A minibinder against the GTP-binding protein EngB

The binder covered a mostly helical surface of the probable GTP-binding protein EngB from Prosthecochloris aestuarii. Two helices there presented aromatic and aliphatic side chains, bordered by charged residues and loops. The binder had 64 residues and met this surface mainly with its first and third helices. All structures and binding effects described here were computed, and would need confirming by experiment.

Target sequence: MKIDSATFYKSCSELKGLPVSSLPEIVFVGRSNVGKSTLLNTLTGRKALAKTSSTPGKTQLINYFTINDRLYFVDLPGYGYAKVAKGQRYEWGRLLGGYISEREEISLVVLLIDSRHPDMESDQQMIEFLEYYQRPYGIVLTKYDKLKQKEKSRVRKALKSFSLKTKFIVNYSALSGEGKESLLEQLENYTG

Starting binder sequence: DKYREEIMERYAKRLIKIYEKNPKLEKKFIKVFAKALKTSKESPLDTLAQVQFIFLLFYGPDDN

The predicted pose of the binder on its target:
């Protein structure tokens, strides 16, 4: 996949505000601080496209970016991020859970996992949620350049024990550029 | 269906491991789940999946 244009489209705070187009949506999820904003900016060749998605505020937003005028990249809030008032957590969580489970336009969920901690309970729970709702997903192992040789040999074995339905696993490093071309090739299969 | 039930079984085993470490989190989960069952139009299994997703977002199962 070649990305010729990437622009912010809108932020959504409720399901009725989601785009009404039939364009495919590729959704990016992961723990807070997994490197999601950096990945999105690197893939699109933009310096600060996804920067606002990590800004703390009163609400967590679903951020849409138009890619090549023919699909959306969608940036979700990182999980484990707890700056929402407790009275709003149920409704906000139902918004995000409903989005992932029910949104037909989602062609792929890209799950970012920190390669240094490949078996976090939160990441395993996200995988189980995606598999429960039969959402197509692929895994990107971020910060792969940080691994020692011994760790590289173990990381994929750990993932395969609980990610049986993943469409792919890509090793990714923002520092070296490893995995960018491979990920874009995988994403091409889900652009409609 | 049988596929979804198998996934929820793996999920329940994982929840048991988490709650062995944090009984206060278990109490909170049960309270939220009971409330969701009263107000949800979804099946009990779908309700469980959605409540666990809420806990993934805000009450993180990972050690820090």
């Amino acid at each position: 996949m070649k990305i010729d244009s990437a622009t912010f489209y809108k932020s959504c705070s409720e399901l009725k505000g989601l785009p009404v187009s039939s364009l495919p949506e590729i959704v990016f999820v992961g723990r807070s601080n997994v490197g999601k904003s950096t990945l999105l900016n690197t893939l699109t060749g933009r310096k600060a496209l996804a920067k606002t998605s990590s800004t703390p505020g009163k609400t967590q937003l679903i951020n849409y970016f138009t890619i090549n005028d023919r699909l959306y990249f969608v940036d979700l809030p990182g999980y484990g991020y707890a700056k929402v008032a407790k009275g709003q957590r149920y409704e906000w969580g139902r918004l995000l859970g409903g989005y992932i489970s029910e949104r037909e336009e989602i062609s792929l969920v890209v799950l970012l996992i920190d390669s240094r901690h490949p078996d976090m309970e939160s990441d395993q729970q996200m995988i189980e949620f995606l598999e429960y709702y039969q959402r197509p997903y692929g895994i990107v192992l971020t910060k792969y350049d940080k691994l020692k040789q011994k760790e590289k040999s173990r990381v994929r074995k750990a993932l395969k024990s609980f990610s049986l339905k993943t469409k792919f696993i890509v090793n990714y490093s923002a520092l070296s550029g490893e995995g960018k071309e491979s990920l874009l090739e995988q994403l091409e299969n889900y652009t409609g | 269906d049988k596929y979804r039930e198998e996934i929820m079984e793996r999920y329940a085993k994982r929840l048991i491991k988490i709650y062995e470490k944090n009984p206060k989190l278990e109490k909170k989960f049960i309270k939220v789940f009971a409330k969701a069952l009263k107000t949800s139009k979804e099946s009990p299994l779908d309700t469980l999946a959605q409540v666990q997703f809420i806990f993934l977002l805000f009450y993180g199962p990972d050690d820090n």

Each mutant was made from the working design, the best sequence up to that point, and compared with it.

The first mutant carried L56N in helix 3, where the leucine lay against target Q125. In sum, the replacement was a predicted setback, and it was dropped. Asparagine still reached Q125, so the contacts offered little explanation, though its smaller nonpolar surface or lower helix propensity may have mattered.

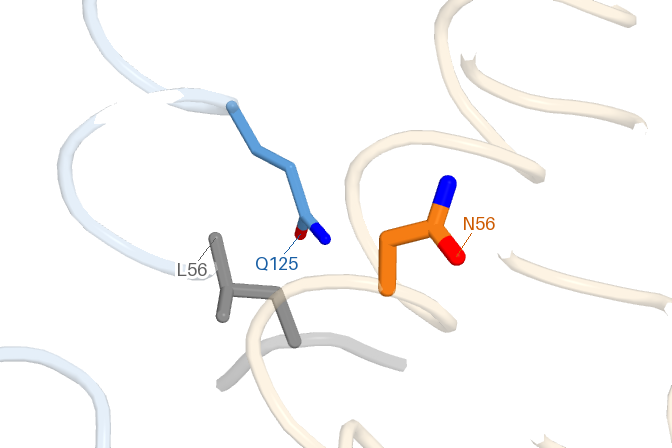
L56N beside target Q125, with the old binder laid onto the new pose, the old side chain gray, the new one orange and the target residue blue. Only one of the repeated predictions is pictured each time, with dashes for its possible hydrogen bonds; the text goes by what most predictions agree on, which may be fewer bonds.

R4M, in helix 1, replaced an arginine that rested on target Y132 and hydrogen bonded to it. Predicted binding moved in neither direction, and arginine stayed. Methionine only grazed Y132, but new contacts from binder Y11 and I18 may have compensated.

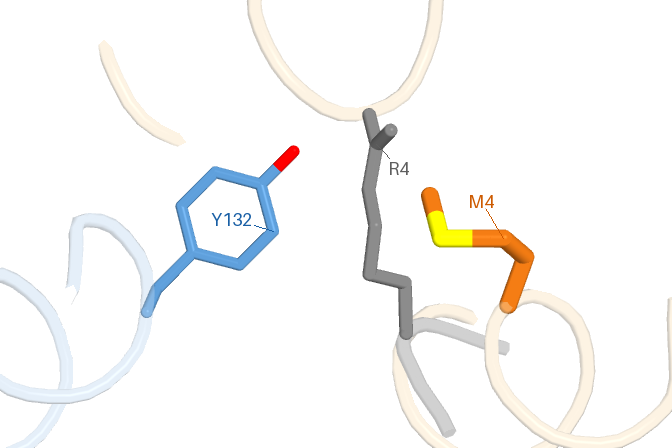
R4M near target Y132, with the old binder laid onto the new pose.

F58L changed a helix 3 phenylalanine that sat against target R89 and W92. Binding was predicted to be essentially unchanged, and the mutant was set aside. Leucine touched the same two residues, suggesting that an aromatic ring was dispensable here.

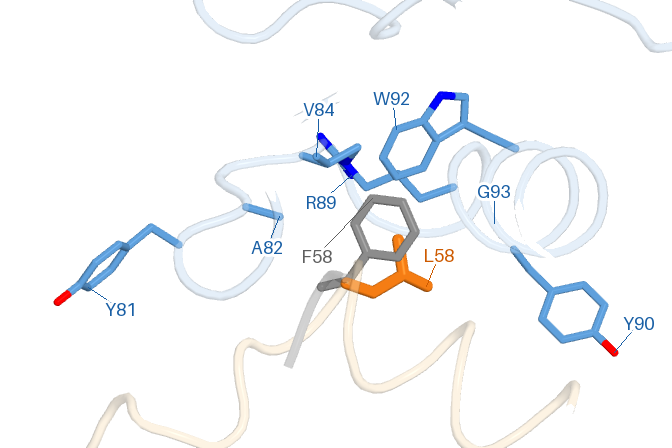
F58L among target residues including R89, Y90 and W92.

The next mutant combined M8W, S40M and F58Q. Binder M8, in helix 1, had touched target Y132, the loop residue S40 had no stable partner, and F58 had met R89 and W92. Together the replacements reduced predicted affinity and were discarded. Tryptophan made no lasting contact, M40 reached target R94, and Q58 hydrogen bonded to the backbone of target A85 and R89 but left W92. Lost nonpolar contact at either 8 or 58 could have been responsible.

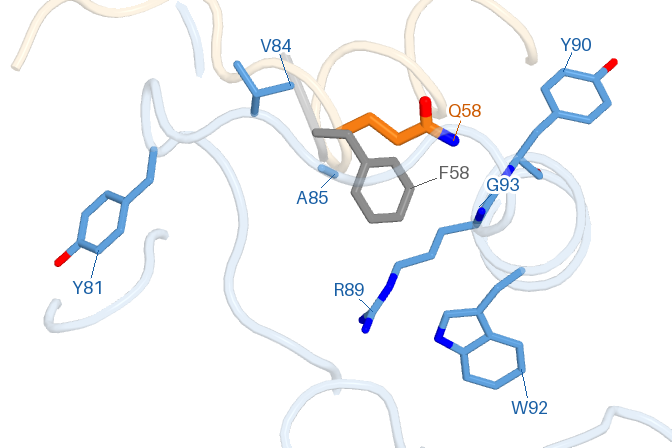
F58Q with target residues including A85, R89 and W92.

R4K returned to the arginine that lay against target Y132 and hydrogen bonded to it. This amounted to a predicted improvement, and lysine entered the working design. It stayed on Y132 without the hydrogen bond, while binder Y3, I18 and Q50 gained contacts with target E131, E121 and R94, respectively. The local contacts did not explain the gain, which may have reflected a small shift of the whole binder.

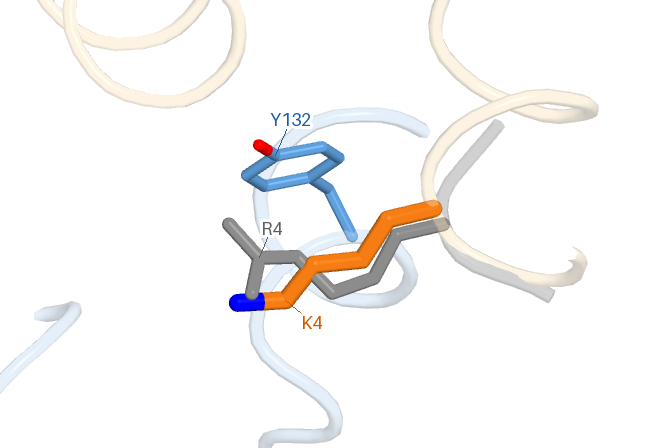
R4K beside target Y132.

Y3L, E42K and F58I were made together. In helix 1, Y3 had touched target E131, Q134 and K165. The loop residue E42 had paired with target R94 but sat near the like charge of E102, and F58 had contacted target V84, R89 and W92. Predicted binding moved upward, and all three were carried forward. L3 retained only K165, K42 formed a salt bridge with E102, and I58 met R89 and Y90, adding a backbone hydrogen bond to R89. Turning repulsion into attraction at position 42 was a plausible contribution, although no mutant isolated it.

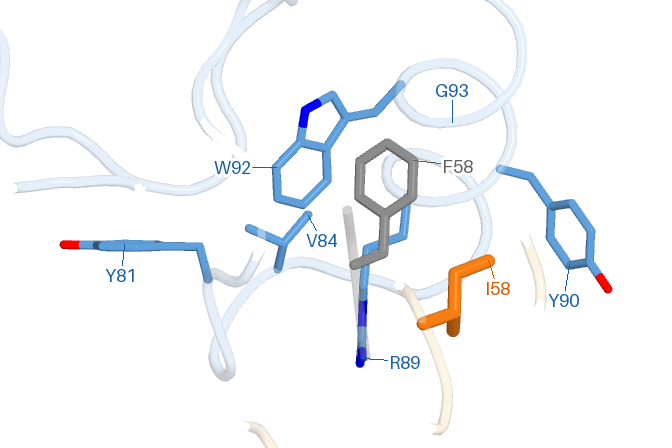
F58I among target residues including V84, R89, Y90 and W92.

M8W was then paired with D63V. Binder M8 had rested on target Y132, while D63, near the C terminus, had formed a salt bridge with target R31 and touched G80 and A82. Binding was predicted to be far weaker than that of the working design, and neither was kept. Tryptophan again found no stable partner, and binder I7 lost its contacts with target E128 and E131. Valine preserved the G80 and A82 contacts but could not pair with R31. The damage could have come from either end of the binder, or both.

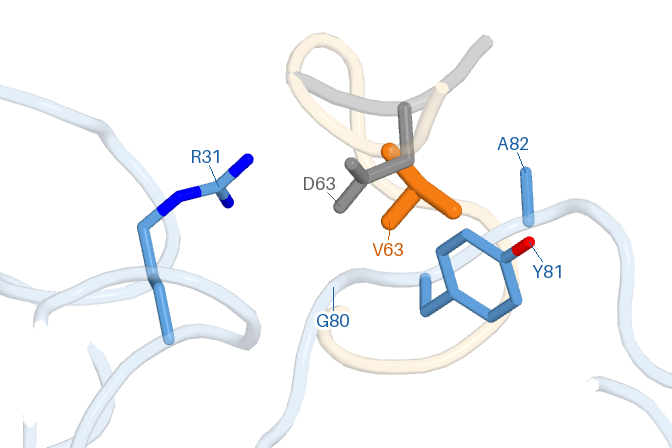
D63V with target R31, G80, Y81 and A82.

Q50D and L57M both lay in helix 3. Q50 had touched target G97 and F129 and hydrogen bonded to S101, Y133 and the G97 backbone, while L57 had contacted target Y79. The pair slightly enhanced predicted affinity and was adopted. D50 kept only the bond to Y133, whereas M57 reached both Y79 and W92. The flexible methionine may have fitted these rings well enough to offset the losses at position 50, but the two effects were not separated.

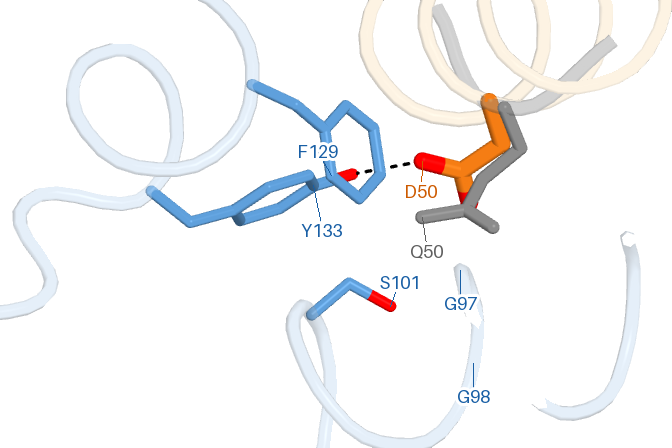
Q50D with target residues including G97, S101, F129 and Y133.

M8R replaced the methionine lying against target Y132. The predicted result was a slight improvement, and arginine joined the working design. It preserved the contact and added a hydrogen bond to Y132, while binder L45 gained a backbone hydrogen bond to the same tyrosine. A flexible chain with a polar tip probably suited a partner offering both a ring and a hydroxyl.

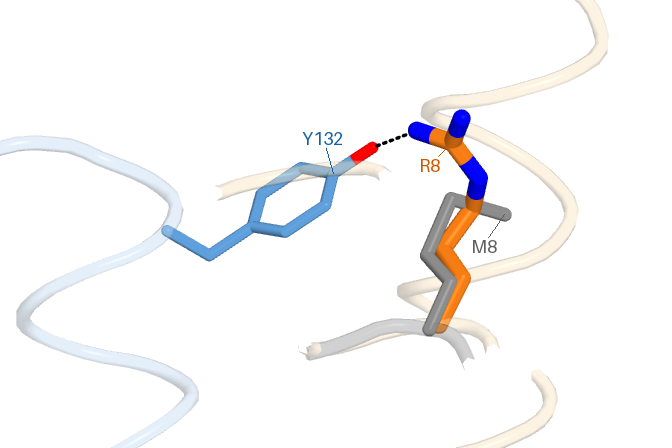
M8R beside target Y132.

R14Q altered a helix 1 arginine that touched target Q125 and formed a salt bridge with E128. Modelled binding showed no clear movement, so R14 remained. Glutamine gave up the salt bridge but hydrogen bonded to Q125, apparently an even exchange.

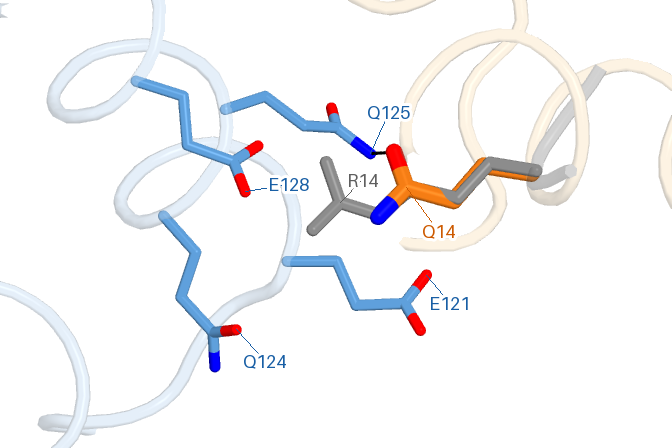
R14Q with target E121, Q124, Q125 and E128.

V32A and I58F came next. V32, in helix 2, had contacted target Y90, and I58 had lain against target R89 and W92. Predicted binding was about level with the working design, which was retained. Alanine still reached Y90, and phenylalanine settled against W92, G93 and L96, while binder M57 lost W92. The larger ring seemed to redistribute contacts without net benefit.

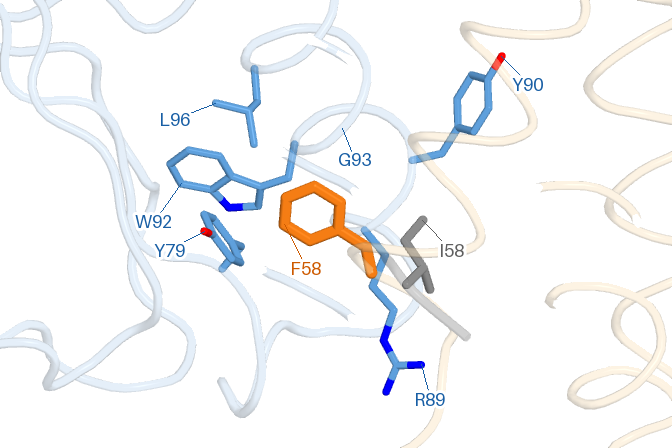
I58F among target residues including R89, W92, G93 and L96.

Another mutant joined Y11F with D62K. In helix 1, Y11 had touched target Q125 and E128 and hydrogen bonded to the backbone of Q125 and F129. In the tail, D62 had formed a salt bridge with target R31 and hydrogen bonds with E121 and S122. The replacements were neutral for predicted affinity and were not kept. F11 lay against Q125, E128 and F129, and K62 moved to G80 and A82. Those polar bonds thus appeared replaceable, at least in this combination.

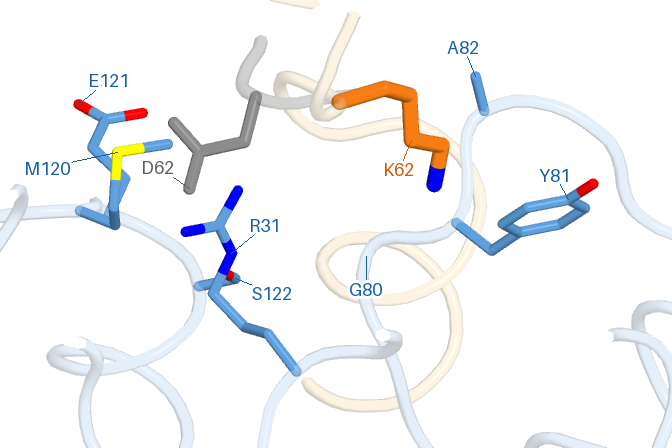
D62K with target residues including R31, G80, A82, E121 and S122.

K4V shortened the side chain resting on target Y132. It amounted to a neutral change in the prediction, and lysine stayed. Valine also touched Y132, suggesting that this contact needed no positive charge.

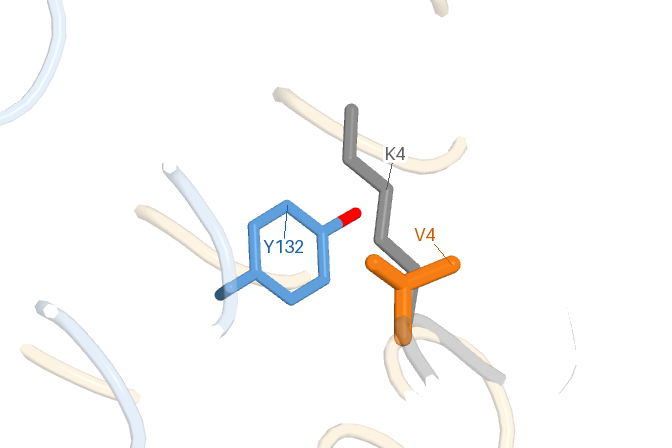
K4V beside target Y132.

K4M replaced the same lysine on target Y132. Computed binding went neither up nor down, and the working design stood. Methionine held the contact with Y132. It had now matched both arginine and lysine, in different backgrounds, so the earlier advantage of lysine may have depended on its surroundings.

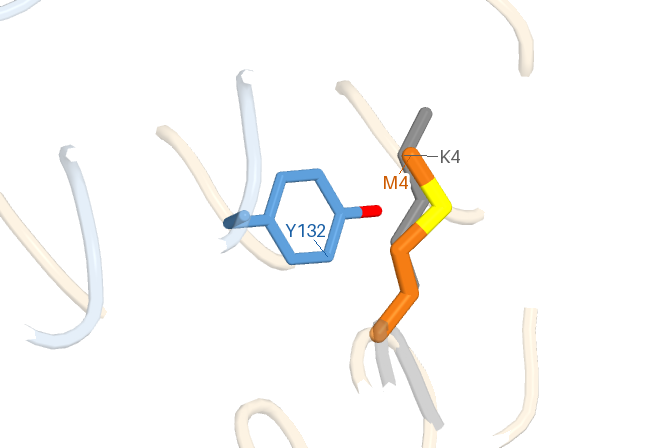
K4M beside target Y132.

Y11F, V32A and I58Y were then combined. Y11 had touched target Q125 and E128 and bonded to the nearby backbone, V32 had met target Y90, and I58 had met target R89 and W92. Binding was predicted to be about unchanged, and none was adopted. F11 contacted Q125, E128 and F129, A32 kept Y90, and Y58 lay against W92, G93 and L96. Tyrosine apparently filled the site much as phenylalanine had.

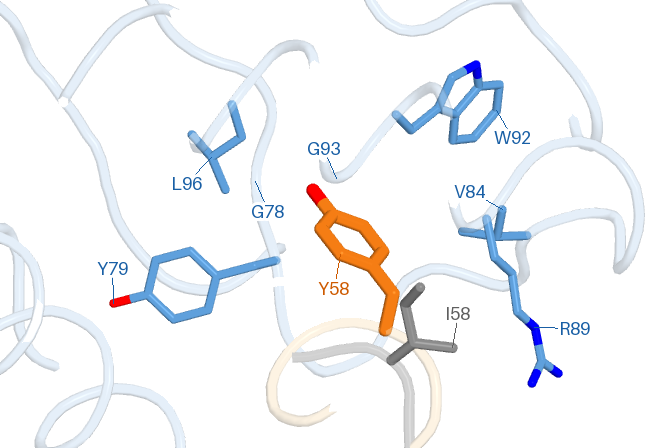
I58Y among target residues including R89, W92, G93 and L96.

The best design overall carried Y3L, R4K, M8R, E42K, Q50D, L57M and F58I. Its predicted binding was far better than that of the starting sequence, and its interface was modelled with confidence.

Final binder sequence: DKLKEEIRERYAKRLIKIYEKNPKLEKKFIKVFAKALKTSKKSPLDTLADVQFIFLMIYGPDDN

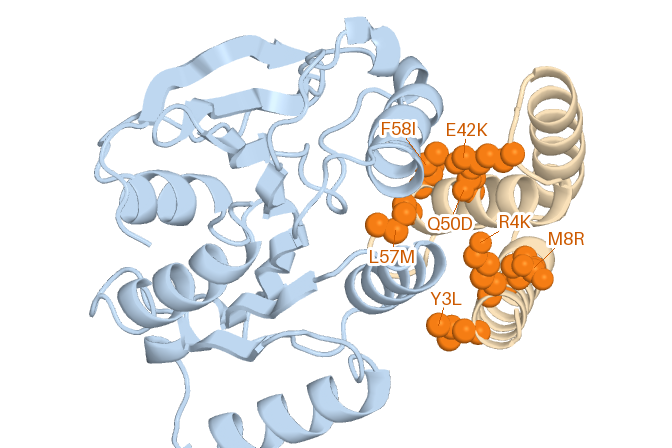
The final complex, with the target pale blue, the binder pale orange and side chains that differ from the start as orange spheres.

The predictions favored a nonpolar face on helix 3. Binder F53 and I54, which were never varied, lay against target Y90, L96, M126 and F129, with M57 on Y79 and W92. Position 56 preferred leucine to asparagine, and position 58 accommodated leucine, isoleucine, phenylalanine or tyrosine. Around target Y132, arginine was slightly favored at binder position 8, while position 4 did similarly with lysine, valine or methionine. An aromatic ring at 11 covered target Q125 and E128, and lysine at 42, adopted as part of a group, complemented target E102.

The predictions argued most directly against asparagine at 56. Tryptophan at 8 appeared in two mutants with weaker predicted binding, once with methionine at 40 and glutamine at 58, and once with valine in place of aspartate at 63. Both combinations were ones to avoid, although the share of each replacement remained unresolved.